# Tuning a nanobody against a HicB family antitoxin

The target was a type II toxin-antitoxin system HicB family antitoxin from Chitinophaga.

Target sequence: MENSVVKKKPKARKPKRSKAYLFSPKVINGKDRQYVFNFPLLSVMTKENGQYMIENDMLAIIGVGRTRAEVAQDFADVFDDIYQWYNELPEDQLTPKMLRTKTILNNTIKSVIVAP

Starting nanobody, numbered sequentially along the chain: QVQLQESGGGLVQPGGSLRLSCAASGFTISSYNTYWVRQAPEKGLEWVSTIKSKSGETYYKDSVKGRFTVSRDNAKNTLYLQMNSLKPEDAAQYYCARTGFWSFLPPYRGQGTQVTVSS

This is the structural model for those sequences.
């Protein structure tokens, strides 16, 4: 290590670079309820240029945030909103694709715990 | 009744600009995260941009960052997408949506507005 081979500092912005991580919660918290899943809810988290995104293609859900905690909570908020909405709609108002999504959603959930 | 209505699409040359509008009724636009998504022919829906309800923070797909700006006017209950430096790959039907669940839920998205980029 006598020559300055490590002369460049790794701080330069790199184009076309993204990092992908597995995000697979067994439990998420909505506004006034907790969702417990039968199996971890397999999703992908990416980070690019200081922002995080969590995507679940099966449920067509995306969350966004500036930190890991924020994006996880945003994802949970979206899930919570969709669950409540799907459970309020009559099935005859759903397209075939929406019915598949509702079925996947309901099959993923083991229990919904309404918090005091 | 929750409704979203997009407008402002049109034909533009590469490098040009368009401003899309999304008028919301039946809910207060600042109370929900709102999204722009798009669909090109023979492609699935693609997320473009988000503006967060409480913080007003904005998020962009990497390919549009620096060229597109999402904003809202709470007094008009309207969401906007300013699109600059348009490229042929930006041509699509553009939709606004109330949640990050855009795939298929009326009334959570409008009918869309077409953006065409051609010489």
């Amino acid at each position: 290590m006598e020559n300055s081979v490590v002369k460049k500092k790794p701080k330069a912005r790199k184009p076309k670079r993204s990092k992908a991580y597995l995000f697979s919660p067994k439990v998420i918290n909505g506004k006034d309820r907790q969702y417990v899943f039968n199996f971890p809810l397999l999703s992908v988290m990416t980070k690019e240029n200081g922002q995080y995104m969590i995507e679940n293609d099966m449920l067509a859900i995306i969350g966004v945030g500036r930190t890991r905690a924020e994006v996880a909570q945003d994802f949970a908020d979206v899930f919570d909103d969709i669950y409540q909405w799907y459970n309020e709609l009559p099935e005859d108002q759903l397209t075939p694709k929406m019915l598949r999504t509702k079925t996947i959603l309901n099959n993923t959930i083991k229990s919904v715990i309404v918090a005091p | 009744q929750v409704q979203l209505q997009e407008s402002g699409g049109g034909l533009v040359q590469p490098g040009g600009s368009l401003r899309l509008s999304c008028a919301a009724s039946g809910f207060t636009i600042s109370s929900y995260n709102t999204y722009w998504v798009r669909q090109a022919p023979e492609k699935g829906l693609e997320w473009v941009s988000t503006i967060k309800s409480k913080s007003g923070e904005t998020y962009y797909k990497d390919s549009v960052k620096g060229r597109f700006t999402v904003s809202r006017d709470n007094a008009k209950n309207t969401l906007y997408l300013q699109m600059n430096s348009l490229k042929p790959e930006d041509a699509a039907q553009y939709y606004c949506a109330r949640t990050g669940f855009w795939s298929f839920l009326p009334p959570y998205r409008g009918q869309g507005t077409q953006v065409t980029v051609s010489s």

Nothing was measured in a lab: every structure and outcome here was computed.

## CDR3 and CDR2

In the first step, G100A, F101G and F104V left the binder's predicted stickiness about unchanged. In CDR3, Phe101 had rested against the target's Leu59, Ala60, Ile82, Tyr86 and Thr101, and Phe104 against its Lys97. The smaller replacements gave up most of that as the pose shifted, so the contacts didn't explain the tie. The starting design remained the current lead.

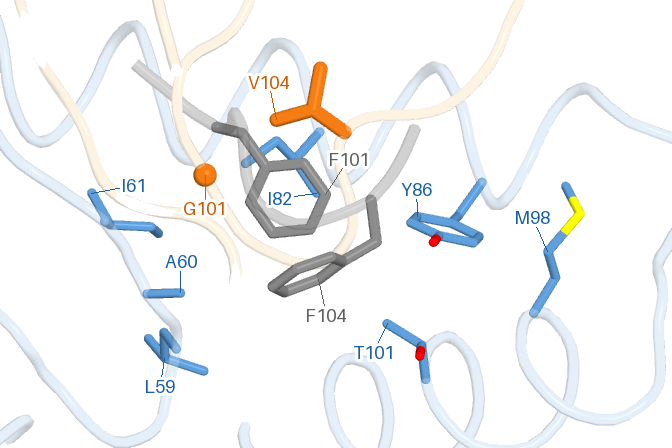
F101G and F104V near target Leu59, Ile82 and Tyr86, with old side chains gray, new ones orange and target residues blue. Dashes in these pictures mark polar contacts in a single prediction; the discussion ignores those that don't recur across predictions.

Following T58R, Y59N and G100A, the nanobody was predicted to bind far more weakly. Its Thr58 backbone had hydrogen-bonded to target Arg66, while its Tyr59 lay across target Gln51, Val64, Gly65 and Arg66. Losing that ring may have mattered, but the variant couldn't be placed reliably, and three mutations came together.

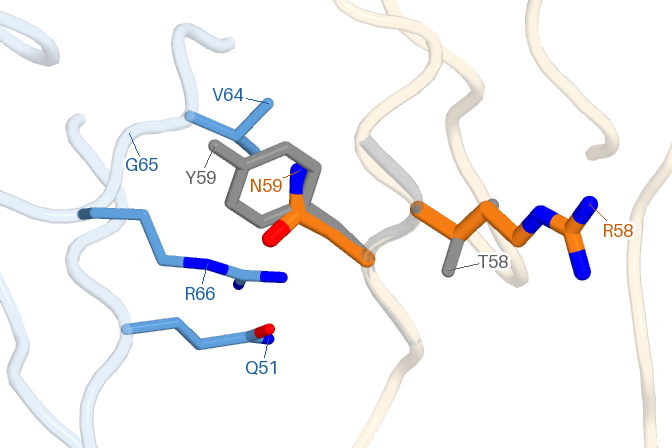
T58R and Y59N laid onto the earlier pose, beside target Gln51, Val64, Gly65 and Arg66.

Next came F104W, and the computed outcome was a large improvement. Phe104 had leaned on target Lys97, whereas tryptophan only grazed target Met98. The benefit perhaps came from the shifted pose, in which binder Tyr35 met target Ile62 and binder Lys52 formed a salt bridge with target Glu70. This became the current lead.

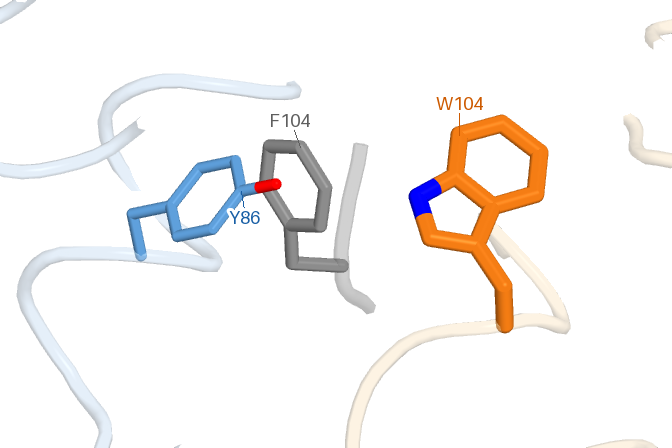
F104W near target Tyr86, with the old binder laid onto the new pose.

## Along the target's helices

The variant with G100N, F101W and Y108L, modelled with the target, seemed a far weaker binder. The binder's Gly100 backbone had hydrogen-bonded to target Asp81, and its Tyr108 had packed against target Trp85, which its Phe101 just brushed. No dependable pose emerged to show which mutation hurt.

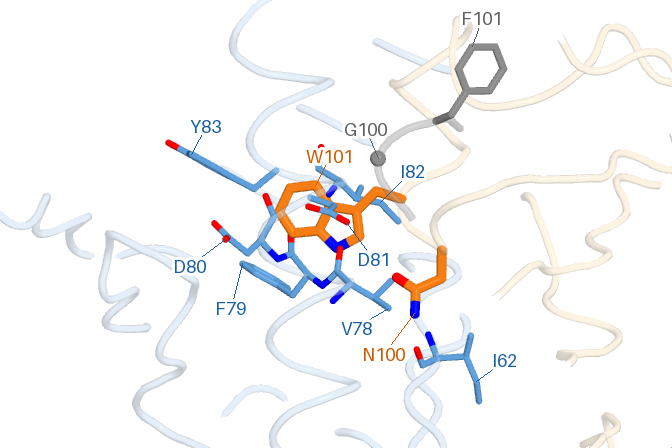
G100N and F101W laid onto the earlier pose, near target Val78, Asp81 and Ile82.

In the next step, E57D, L105G and P107D rendered the binder much less sticky in the prediction. Glu57 had made a salt bridge with target Arg66; the shorter aspartate instead sat near the like-charged target Glu70. Binder position 105 lost its packing against target Trp85, Tyr86 and Met98, and position 107 its light touch on Trp85. Both charge repulsion and lost hydrophobic contact plausibly contributed.

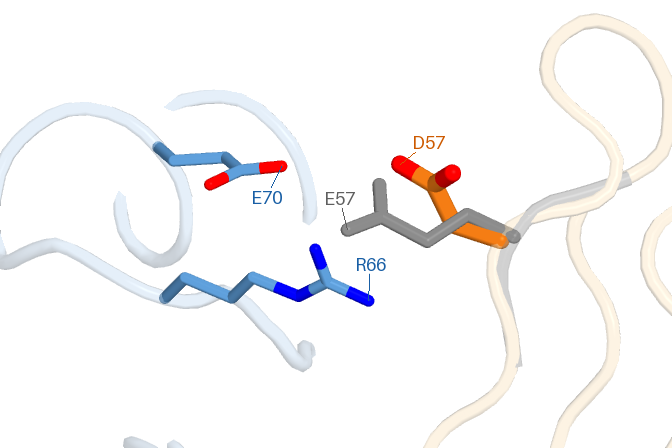
E57D in the new pose, with target Arg66 and Glu70.

Following F101H, the nanobody was expected to bind more weakly. Phenylalanine had only skimmed target Trp85, while histidine hydrogen-bonded to the backbone of target Leu59 and Ala60 and packed against Ile82. But the pose moved, breaking salt bridges from binder Lys52 and Lys61 to target Glu70 and Asp57, which may have outweighed the local gain.

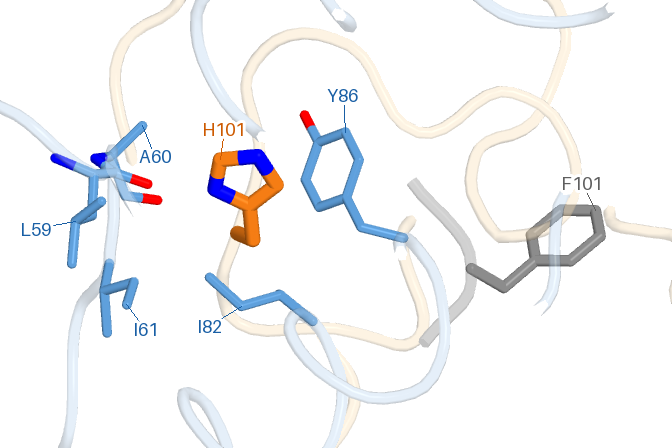
F101H in the new pose, among target Leu59, Ala60, Ile82 and Tyr86.

Then K52H, W102Q and P107V were made together, and predicted binding declined. Binder position 52 traded its salt bridge with target Glu70 for a hydrogen bond. Trp102 had covered target Val78, Asp81, Ile82 and Trp85, but glutamine held only Asp81, and the binder's Val107 found no lasting partner. Any of these could have contributed.

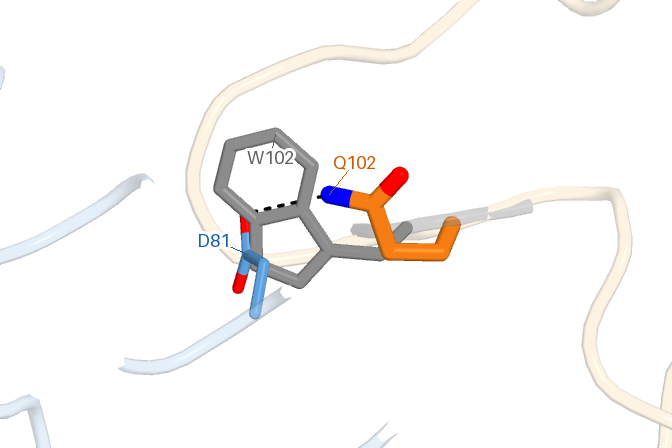
W102Q in the new pose, beside target Asp81.

The S103L variant, modelled in the complex, appeared to be a far weaker binder. The binder's Ser103 had made no consistent contact, and the leucine version had no trustworthy pose, so the contacts offered no explanation.

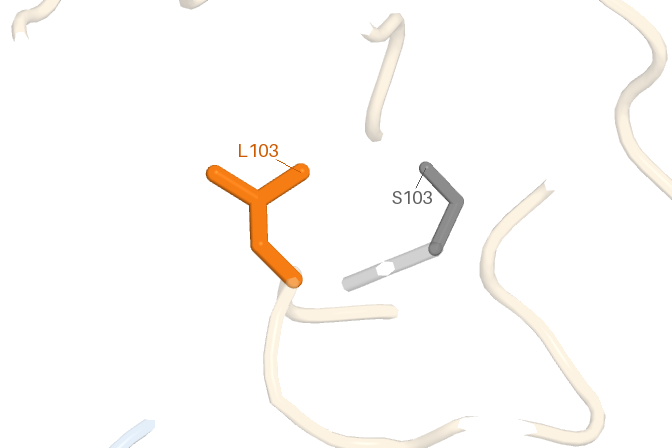
S103L laid onto the earlier pose, with no target residue near enough to draw.

Together, T99I, L105P and Y108V lowered the binder's computed stickiness. Thr99 had grazed target Asp81, and isoleucine now packed against target Ile82. However, binder positions 105 and 108 both let go of the patch around target Trp85, possibly too much for one new contact to repay. The F104W design was still the current lead.

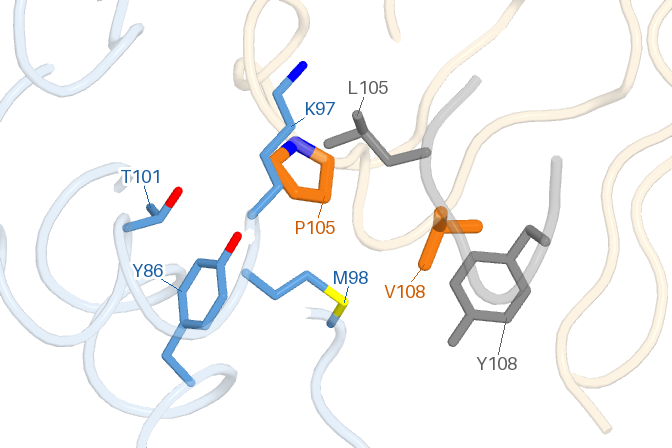
L105P and Y108V in the new pose, with target Tyr86, Lys97, Met98 and Thr101.

## The target's strands and the neighbouring helix

Following T50V, the nanobody was predicted to bind more strongly. In CDR2, threonine had touched target Val64; valine reached both Val64 and Ile62, and binder Trp47 gained a hydrogen bond to target Glu55. Swapping a hydroxyl for a methyl keeps the shape, and probably suited those greasy strand residues. This became the current lead.

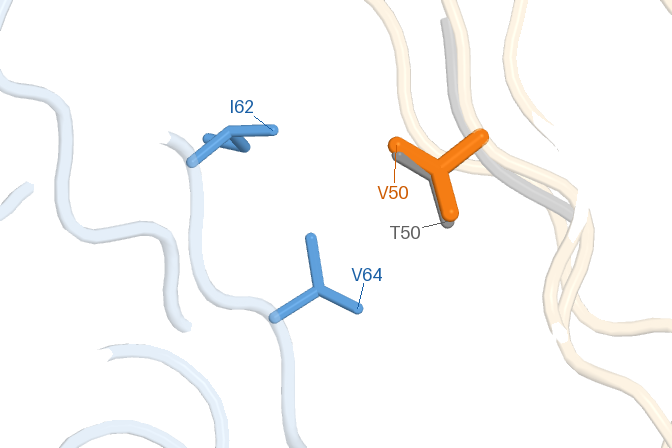
T50V beside target Ile62 and Val64.

The next mutation was Y35N, and the computed result was a decline. This CDR1 tyrosine had rested on target Ile62, which the short, polar asparagine apparently couldn't reach. The binder shifted, gaining bonds to target Asp74 but losing its Trp47 contacts with target Glu55.

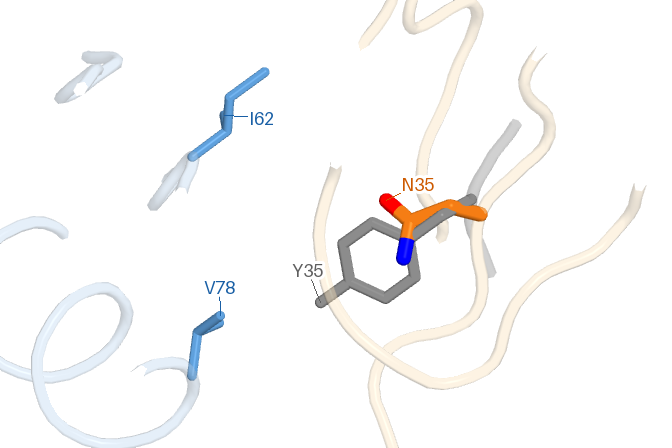
Y35N with target Ile62 and Val78.

The Y59N variant, modelled with the target, seemed a much weaker binder. The tyrosine had spanned target Gln51, Met53, Val64 and Gly65, while asparagine, in a shifted pose, kept only Met53. That suggested this strand surface needed broad coverage.

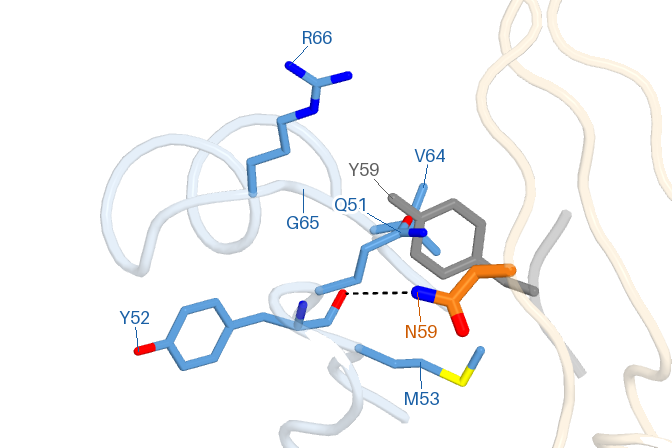
Y59N among target Gln51, Met53, Val64 and Gly65.

In the following step, W102L made the modelled binder less sticky. Tryptophan had lain along target Val78, Asp81, Ile82 and Trp85, hydrogen-bonding to Asp81. Leucine reached only target Gln84. Being hydrophobic was apparently not enough without the large ring or its hydrogen-bond donor.

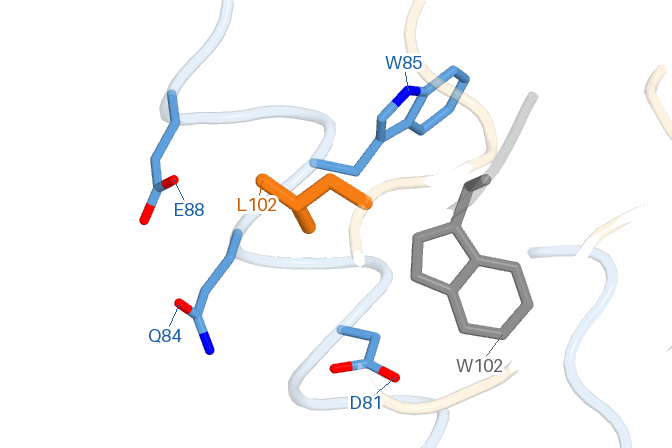
W102L in the new pose, near target Asp81, Gln84 and Trp85.

After Y59L, the nanobody was expected to bind far more weakly. Leucine kept the tyrosine's contacts with target Gln51, Met53 and Val64 but missed Gly65, and the salt bridge from binder Lys52 to target Glu70 disappeared. A branched side chain seemed a poor substitute for a flat ring. The T50V design stayed the current lead.

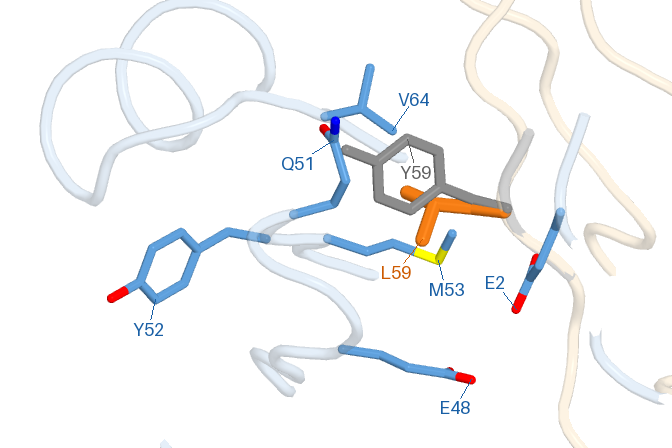
Y59L in the new pose, with target Gln51, Met53 and Val64.

## The tip of CDR3

Then F101H, S103L and W104V were combined, and the predicted outcome was a large improvement. Where Phe101 had brushed target Trp85, histidine packed against target Ile82, Trp85 and Tyr86, hydrogen-bonding to Tyr86 and to the backbone of Leu59 and Ala60. Unlike the serine, binder Leu103 engaged target Ala60, Lys97 and Met98, while position 104 stayed peripheral. As the pose shifted, binder Gly100 paired backbone to backbone with target Ile62.

Remember that F101H and S103L had each lowered predicted binding alone. Perhaps the smaller Val104 let the loop settle differently, but no variant isolated that, and T50V was now present too. All three mutations went into the current lead.

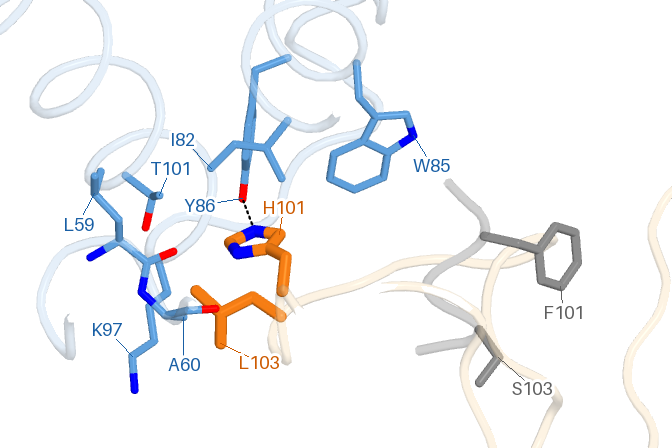
F101H and S103L in the new pose, among target Ala60, Ile82, Trp85, Tyr86 and Lys97.

## CDR2 and CDR1

The Y59W variant, modelled in the complex, seemed about as good a binder. Tryptophan covered the same target residues as tyrosine, with its hydrogen bond going to the backbone of target Tyr52 instead of Gly65. Either aromatic apparently served, and the current lead kept tyrosine.

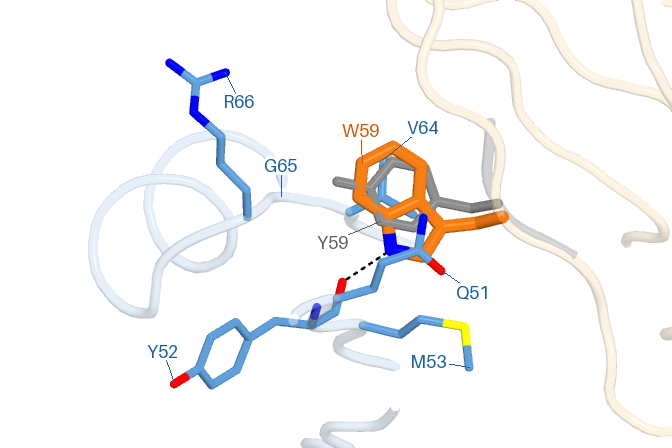
Y59W among target Gln51, Tyr52, Met53, Val64 and Gly65.

In the next step, Y59I rendered the binder far less sticky in the prediction. Isoleucine held target Gln51 and Val64 but lost Met53 and Gly65, hydrogen bond included. Binder Lys52 also lost its salt bridge to target Glu70. As with leucine, the missing ring was the likely cause.

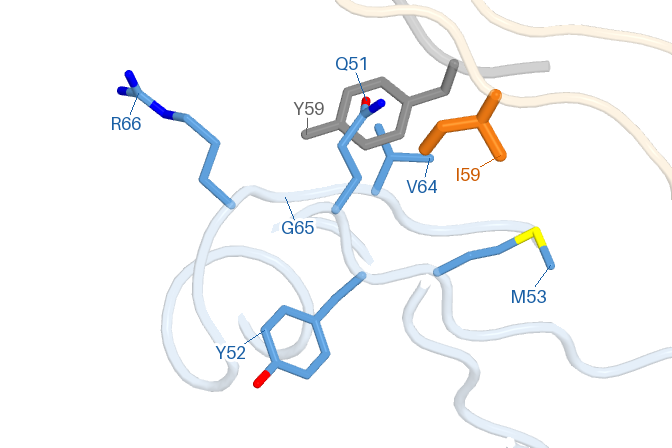
Y59I with target Gln51, Met53, Val64 and Gly65.

Following N33H, the nanobody was predicted to bind about as strongly as before. Histidine preserved the asparagine's hydrogen bond to target Asp74, which may explain the tie, although binder Lys52 lost its bond to the backbone of target Val64. The mutation wasn't kept.

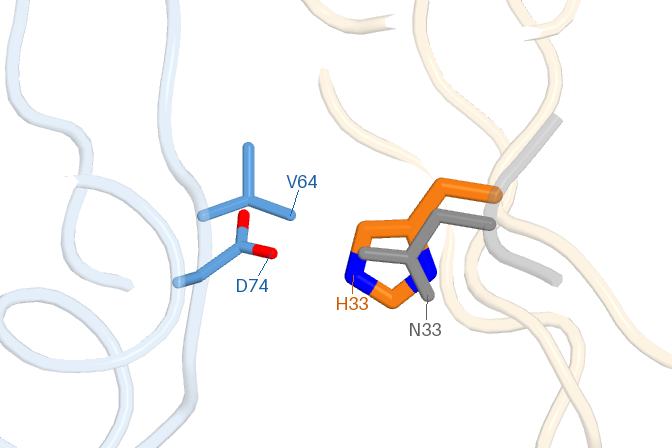
N33H near target Val64 and Asp74.

## The whole interface

The best design came from the F101H, S103L and W104V step. Relative to the start it carried T50V, F101H, S103L and F104V, and was predicted to bind far more strongly.

Its sequence: QVQLQESGGGLVQPGGSLRLSCAASGFTISSYNTYWVRQAPEKGLEWVSVIKSKSGETYYKDSVKGRFTVSRDNAKNTLYLQMNSLKPEDAAQYYCARTGHWLVLPPYRGQGTQVTVSS

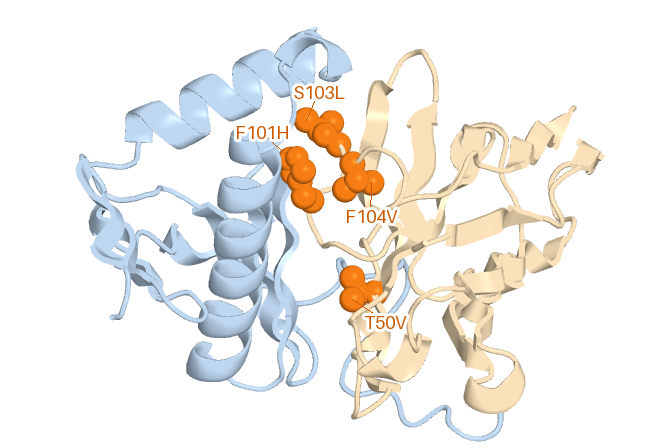
The final complex, target pale blue and binder pale orange, with side chains that differ from the start as orange spheres.

So what did this target want? On its strands, around Met53, Ile62 and Val64, the predictions favored a binder with tyrosine or tryptophan at 59, tyrosine at 35 and a small hydrophobic valine at 50. Beside these, the favored design paired its Lys52 and Glu57 with target Glu70 and Arg66, and either asparagine or histidine at 33 could hydrogen-bond to target Asp74.

In CDR3, the predictions favored a large Trp102, with His101, Leu103 and Val104 taken as a set, near the target's Ala60 and its helices. Binder Gly100, Leu105 and Tyr108 also made contacts, though none was varied alone.

They disfavored asparagine, leucine or isoleucine at binder position 59, smaller side chains at 35 or 102, and introducing His101 or Leu103 without the rest of the set.